# Binder mutations against a Chloroflexota response regulatory domain-containing protein

Target sequence: MVAYGTNRNINELQTVLIISRDVELVSLWETFFEQKNYRVVSEATAVRGLQSAQMLTPALILLNFDGSLPLEEQLEICQSVRLTTDGTLILLAPERDKLEIAKYYRAGVDEYISTPISPMALVIKCVTWLARQDWIVPRRQPIQVFV

Starting binder: MSEEFQERFLRLFSELVPYFPDENDPEDRELLAEFREFLTSPHKDPDEFEKALDLFEKLLDKHDFSSDSSSVEKLFFQVLDGLLDIFEEFRRSQ

Here is the predicted structure of the unmutated complex.
Amino acid sequence: MVAYGTNRNINELQTVLIISRDVELVSLWETFFEQKNYRVVSEATAVRGLQSAQMLTPALILLNFDGSLPLEEQLEICQSVRLTTDGTLILLAPERDKLEIAKYYRAGVDEYISTPISPMALVIKCVTWLARQDWIVPRRQPIQVFV
Amino acid sequence: MSEEFQERFLRLFSELVPYFPDENDPEDRELLAEFREFLTSPHKDPDEFEKALDLFEKLLDKHDFSSDSSSVEKLFFQVLDGLLDIFEEFRRSQ
């Protein structure tokens, strides 16, 4: 979707992508980010989320796992998203031990957040990451790659 | 950064202070002092704004938000909105 504003160029409107089946979280996310002039895309599945990430190159992706997926499948999705886009990748998932969390980061996740979390706190964290991208050289410089 | 931006940060931060944990937490006192020092600094650049965001995230991480704590959530939201507005105004002045 292309949005028009009196004081904004289409090329300056950043896309935020949420991949989640949690309808209440998605609703809050959409309400907040649309008010802040982001292009908001919401997908319920990883497959559609990967397609959207490839097509739209979002500045930020929130990936919400409810814990029903095996860890290896979660890691494959994270890796695929990381390969598709340089956007900030935020992972929301149930509590994990240190070894599992380290695997998320090696897969390319920028921040793992354990559930439960307040939806407003989550949105605030995401906006803070977006503000960093607007001001500085991308933090995913080669030295942050996982090899 | 103009004096208007600096006064805006200070005003927003002052509204949050009464809601932080008590003054006996040395980590909270250090965070508040660092934030105050940032707000009174005459020089702002991208590194200063990143530091402000880091301090804000630390404050955010120390608070346990709930859906019924609307006054504290609203203040954090207003501070973040203010930081974003300042980033946008700084970018436009370039």

All structures and binding outcomes here are computed predictions of the interface, with no experiment behind them.

## E50Q

Problem: Is the binder mutant E50Q predicted to bind worse than the starting design?

Solution: No, about equally. In helix 3, binder E50 forms a salt bridge with target R132, while neutral Q50 simply rests against that arginine. The charge here appears dispensable. The starting binder remains the working design, the best so far and the basis of the next mutant.

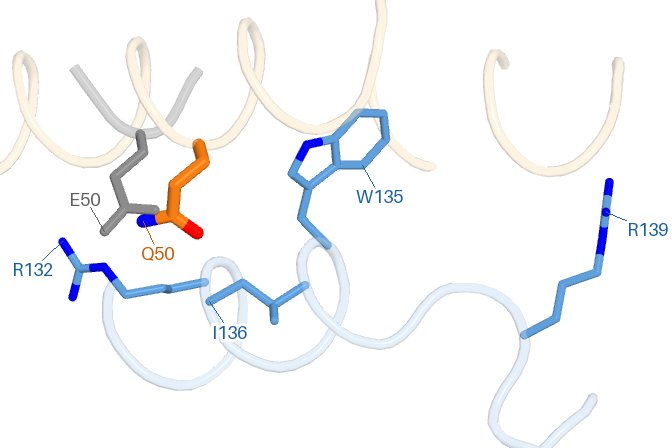
E50Q near target R132, W135, I136 and R139, with the old side chain gray, the new one orange and target residues blue. Only one of the repeated predictions is pictured each time, with dashes for its possible hydrogen bonds; some don't hold up in repeat predictions, and the text doesn't count them.

## K44P

Problem: Would K44P be expected to mature affinity?

Solution: No, predicted affinity stays flat. Neither lysine nor proline at this loop position keeps a steady hold on the target. Elsewhere, binder E57 gains a salt bridge to target K125, and binder L53 loses contact with target R132. The mutation is not kept.

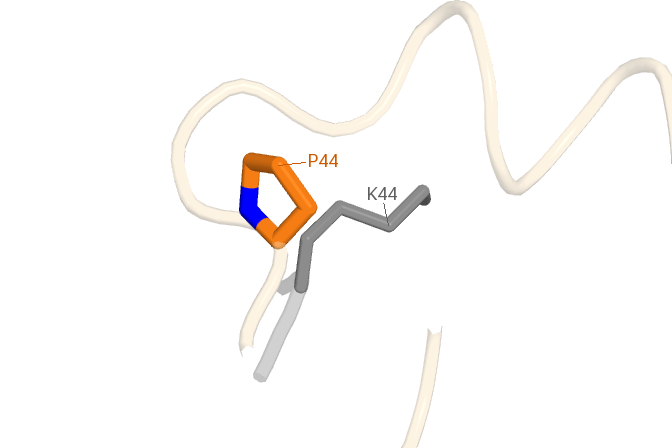
K44P, with no target residue near enough to draw.

## L53T

Problem: Which word fits the modelled binding of L53T, stronger or weaker?

Solution: Weaker. Binder L53, in helix 3, nestles against target T128, A131 and R132. The mutant cannot be placed reliably on the target, so its contacts are unknown. Shorter and more polar, threonine probably cannot cover the same surface. L53 stays.

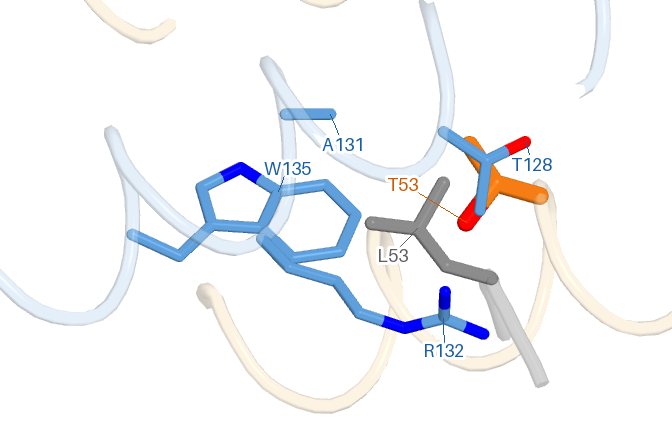
L53T beside target T128, A131, R132 and W135.

## E57Q

Problem: Can E57Q out-bind the working design in the prediction?

Solution: No, it ties. Binder E57, in helix 3, touches target T128 and pairs with target R132. Glutamine keeps the first contact but trades the salt bridge for a hydrogen bond to target E111, while binder P46 gains a backbone hydrogen bond with target W135. These changes may offset each other, and the mutation is dropped.

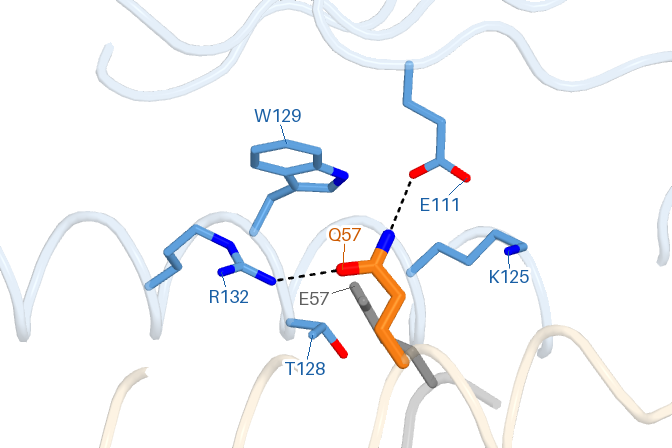
E57Q among target E111, K125, T128, W129 and R132.

## E57D

Problem: Is E57D expected to bind the target worse?

Solution: No, better. The shorter aspartate gives up target T128 and R132 for a salt bridge with target K125. Binder P46 gains a backbone hydrogen bond with target W135, and binder F77 moves from target F32 to K36.

These new contacts may outweigh the cost of having binder D57 and D61 near the likewise negative target E111. The P46 bond also appears with E57Q, so it is unlikely to explain the gain alone. E57D joins the working design.

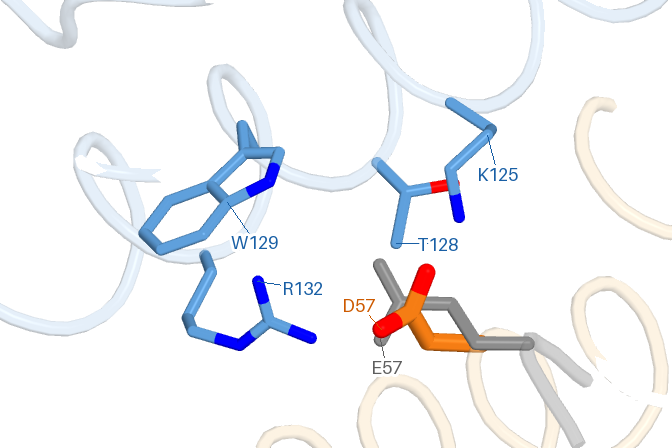
E57D beside target K125, T128, W129 and R132.

## F87K

Problem: Would F87K count as an affinity-maturing mutation?

Solution: Yes, it is predicted to mature affinity. Binder F87, in helix 4, leans on target W135. Lysine keeps that contact, reaches target I136 and hydrogen-bonds to the backbone of target A131. Its carbon chain plausibly supplies the packing while its amine adds a donor that phenylalanine lacks.

The binder also shifts, pairing its D57 with target R132 and giving its F77 contact with target F32 and a backbone hydrogen bond with target K36. F87K is carried forward.

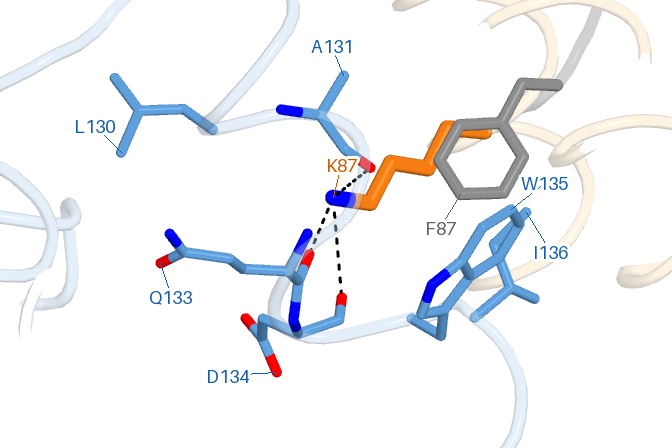
F87K near target A131, Q133, D134, W135 and I136.

## D54E

Problem: Is the computed binding of D54E stronger or weaker?

Solution: Weaker. Binder D54, in helix 3, forms a salt bridge with target R132, which glutamate only grazes. The hydrogen bonds from binder F77 and K87 to target K36 and A131 also disappear. Since the charge is unchanged, the extra length probably spoils the geometry. D54 is retained.

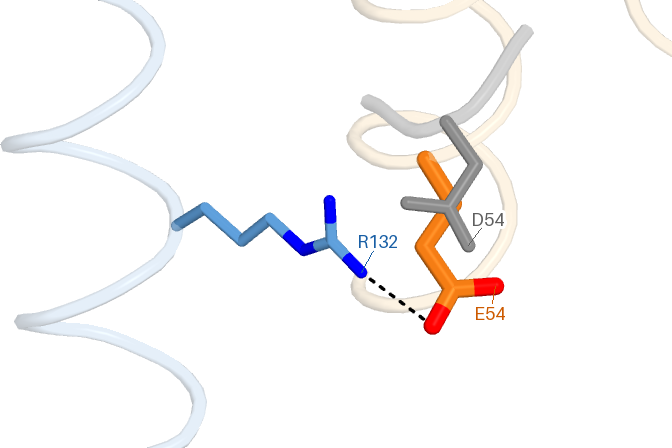
D54E next to target R132.

## F56R

Problem: Can F56R bind more tightly than the working design?

Solution: No, it is predicted to fall far short. The ring of binder F56, in helix 3, lies against target I124, whereas the mutant yields no dependable bound arrangement. Pressing a charged group onto this hydrophobic surface is likely costly. F56 stays.

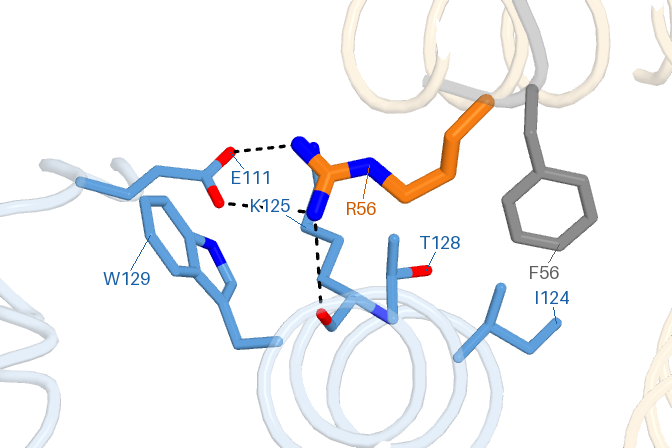
F56R among target E111, I124, K125, T128 and W129.

## L84G

Problem: Is L84G going to bind worse in the model?

Solution: Yes, worse. Binder L84, in helix 4, covers target V127, while glycine only brushes target W135. The binder shifts, and despite some new contacts, its L80 leaves target I124 and its F77 leaves target F32. Removing the side chain probably opens a gap and may loosen the helix. The mutation is discarded.

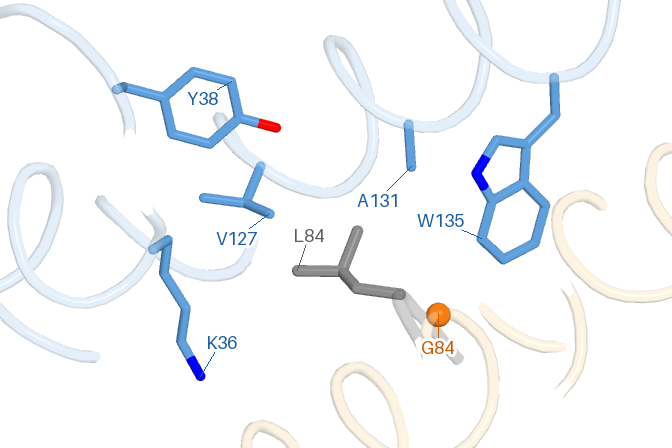
L84G near target K36, Y38, V127, A131 and W135.

## L80F

Problem: Would L80F mature the binder's affinity?

Solution: No, it erodes predicted affinity. At this helix 4 position, both side chains touch target I124 and V127. With phenylalanine, however, the binder resettles: its L53 loses target A131 and R132, and its D57 loses the R132 salt bridge, although its E50 gains one. The larger ring seems to disturb the fit of neighbouring helix 3. L80 remains.

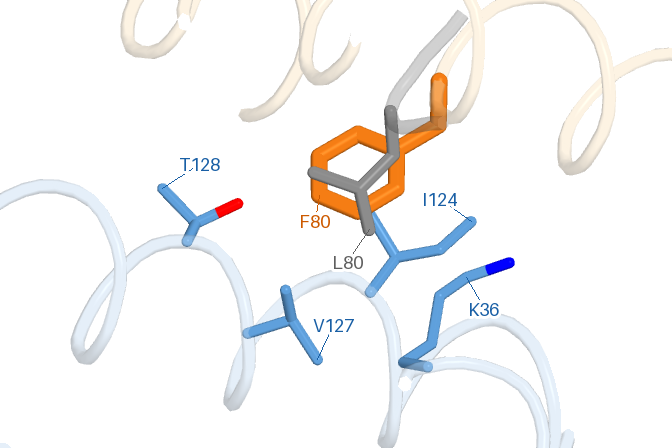
L80F beside target K36, I124, V127 and T128.

## P46K

Problem: Stronger or weaker: which describes the predicted binding of P46K?

Solution: Stronger. Early in helix 3, binder P46 touches target W135 and V137, and lysine keeps only W135. Binder R91 picks up target V137 and binder K87 settles against target A131, while binder D57 loses its bridge to target R132. The benefit may be indirect, since the lysine's own contacts do not explain it. P46K enters the working design.

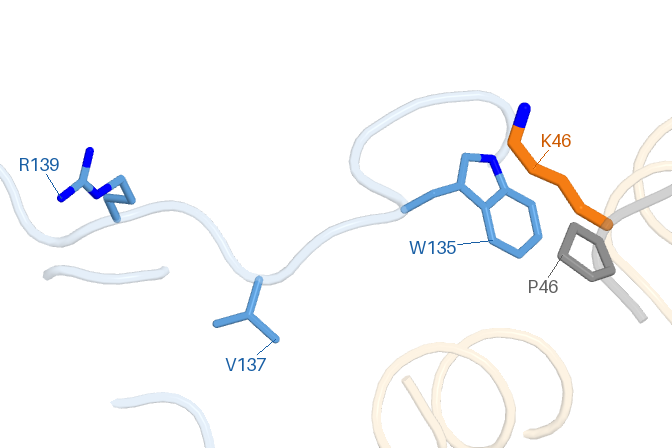
P46K near target W135, V137 and R139.

## E50L

Problem: Can E50L out-bind the working design?

Solution: Yes, the prediction says it can. By now binder E50 only skims target R132 and W135. Leucine makes real contact with R132, and binder D61 no longer sits near the like-charged target E111. A nonpolar side chain may suit the arginine's carbon stem better than a poorly engaged acid. That fits the earlier tie with polar glutamine, though the background differs. E50L is kept.

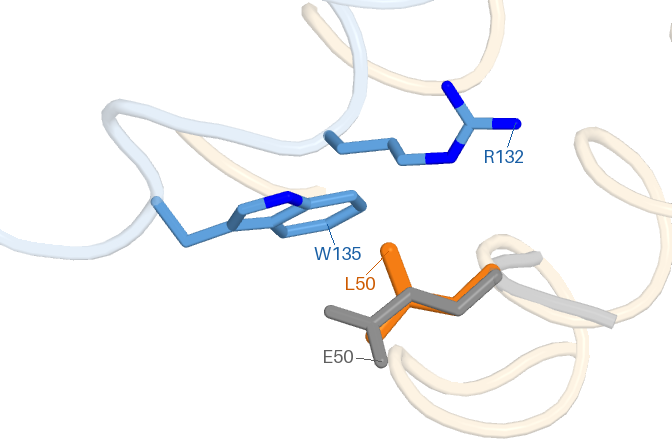
E50L beside target R132 and W135.

## L84I

Problem: Is L84I predicted to bind the target worse?

Solution: Yes, worse. Binder L84 now rests on target K36 and V127, whereas isoleucine hardly reaches target V127 and A131. Binder F77 and K87 also lose their packing against target Q35 and A131, respectively. The two side chains are isomers, so shape evidently matters alongside hydrophobicity. L84 stays.

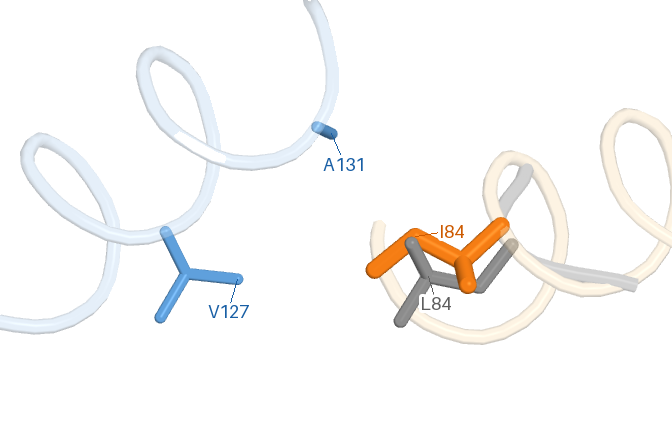
L84I near target V127 and A131, with the old binder laid onto the new pose.

## L53F

Problem: Would L53F qualify as affinity-maturing?

Solution: No, modelled affinity declines. Phenylalanine keeps leucine's contacts with target A131 and R132 and adds target T128. However, binder L84 loses target V127, binder F77 loses its hydrogen bond with target K36, and binder D57 and D61 approach the negative target E111. The extra bulk probably unsettles helix 4. Together with L53T, this suggests a site sized for leucine, which is retained.

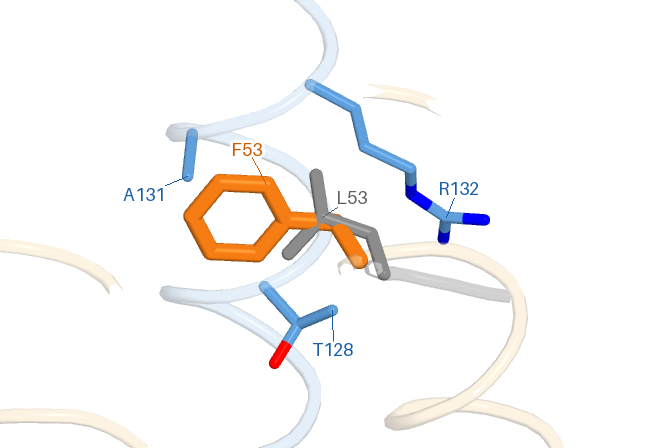
L53F beside target T128, A131 and R132.

## F77W

Problem: Is the expected binding of F77W stronger or weaker?

Solution: Neither; it is about equal. Binder F77, in helix 4, sits among target F32, Q35, K36, M120 and I124. Tryptophan keeps these contacts and the backbone hydrogen bond, and adds target V123. Meanwhile, binder K74 and D81 lose packing against target M120 and K36, respectively, perhaps cancelling the gain. F77 remains.

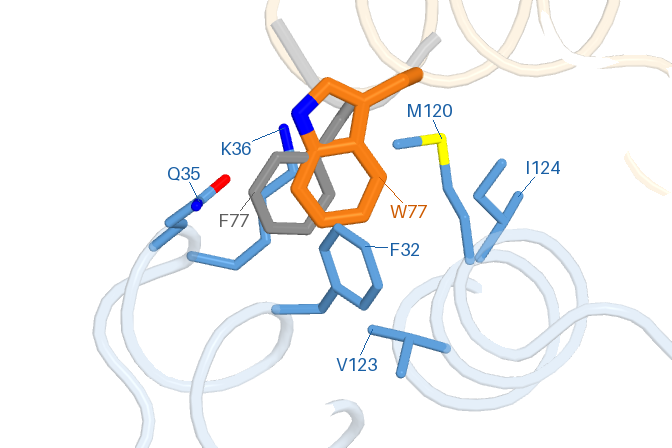
F77W among target F32, Q35, K36, M120, V123 and I124.

## P46K/E50L/E57D/F87K

The best design overall carries P46K/E50L/E57D/F87K. It is predicted to bind far better than the start, with a confidently modelled interface.

Final binder: MSEEFQERFLRLFSELVPYFPDENDPEDRELLAEFREFLTSPHKDKDEFLKALDLFDKLLDKHDFSSDSSSVEKLFFQVLDGLLDIKEEFRRSQ

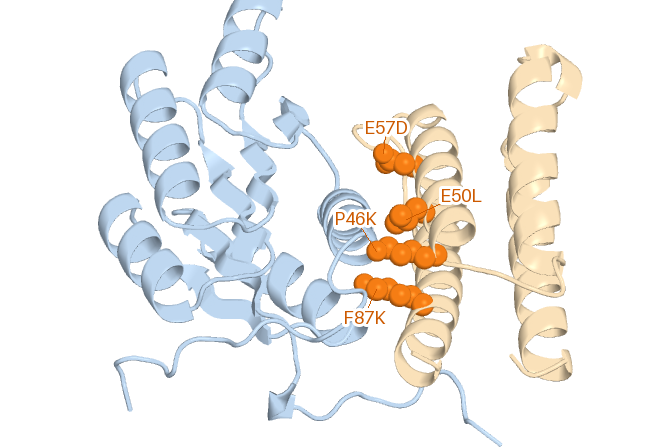
The final complex, with the target pale blue, the binder pale orange and the mutated side chains as orange spheres.

The predictions favor a hydrophobic face on binder helices 3 and 4. Binder F56, L60, F77, L80 and L84 cover the target patch around M120, I124 and V127, while binder L50 and L53 lie against target R132. Leucine fares best of the residues tried at binder positions 50, 53, 80 and 84, and position 77 accepts phenylalanine or tryptophan.

Around this core, the models favor short acids: in the final complex, binder D54 and D57 pair with target R132, binder D61 with target K125, and binder D81 with target K36. The partner of D57 varies between models, so that pairing is less certain. Target W135 is flanked by binder K46, F49, K87 and F90, with K87 also hydrogen-bonding to the target backbone.

On the binder, the predictions argue most strongly against arginine at 56. They also disfavor threonine at 53, a bulkier ring at 53 or 80, a longer acid at 54, and glycine or isoleucine at 84.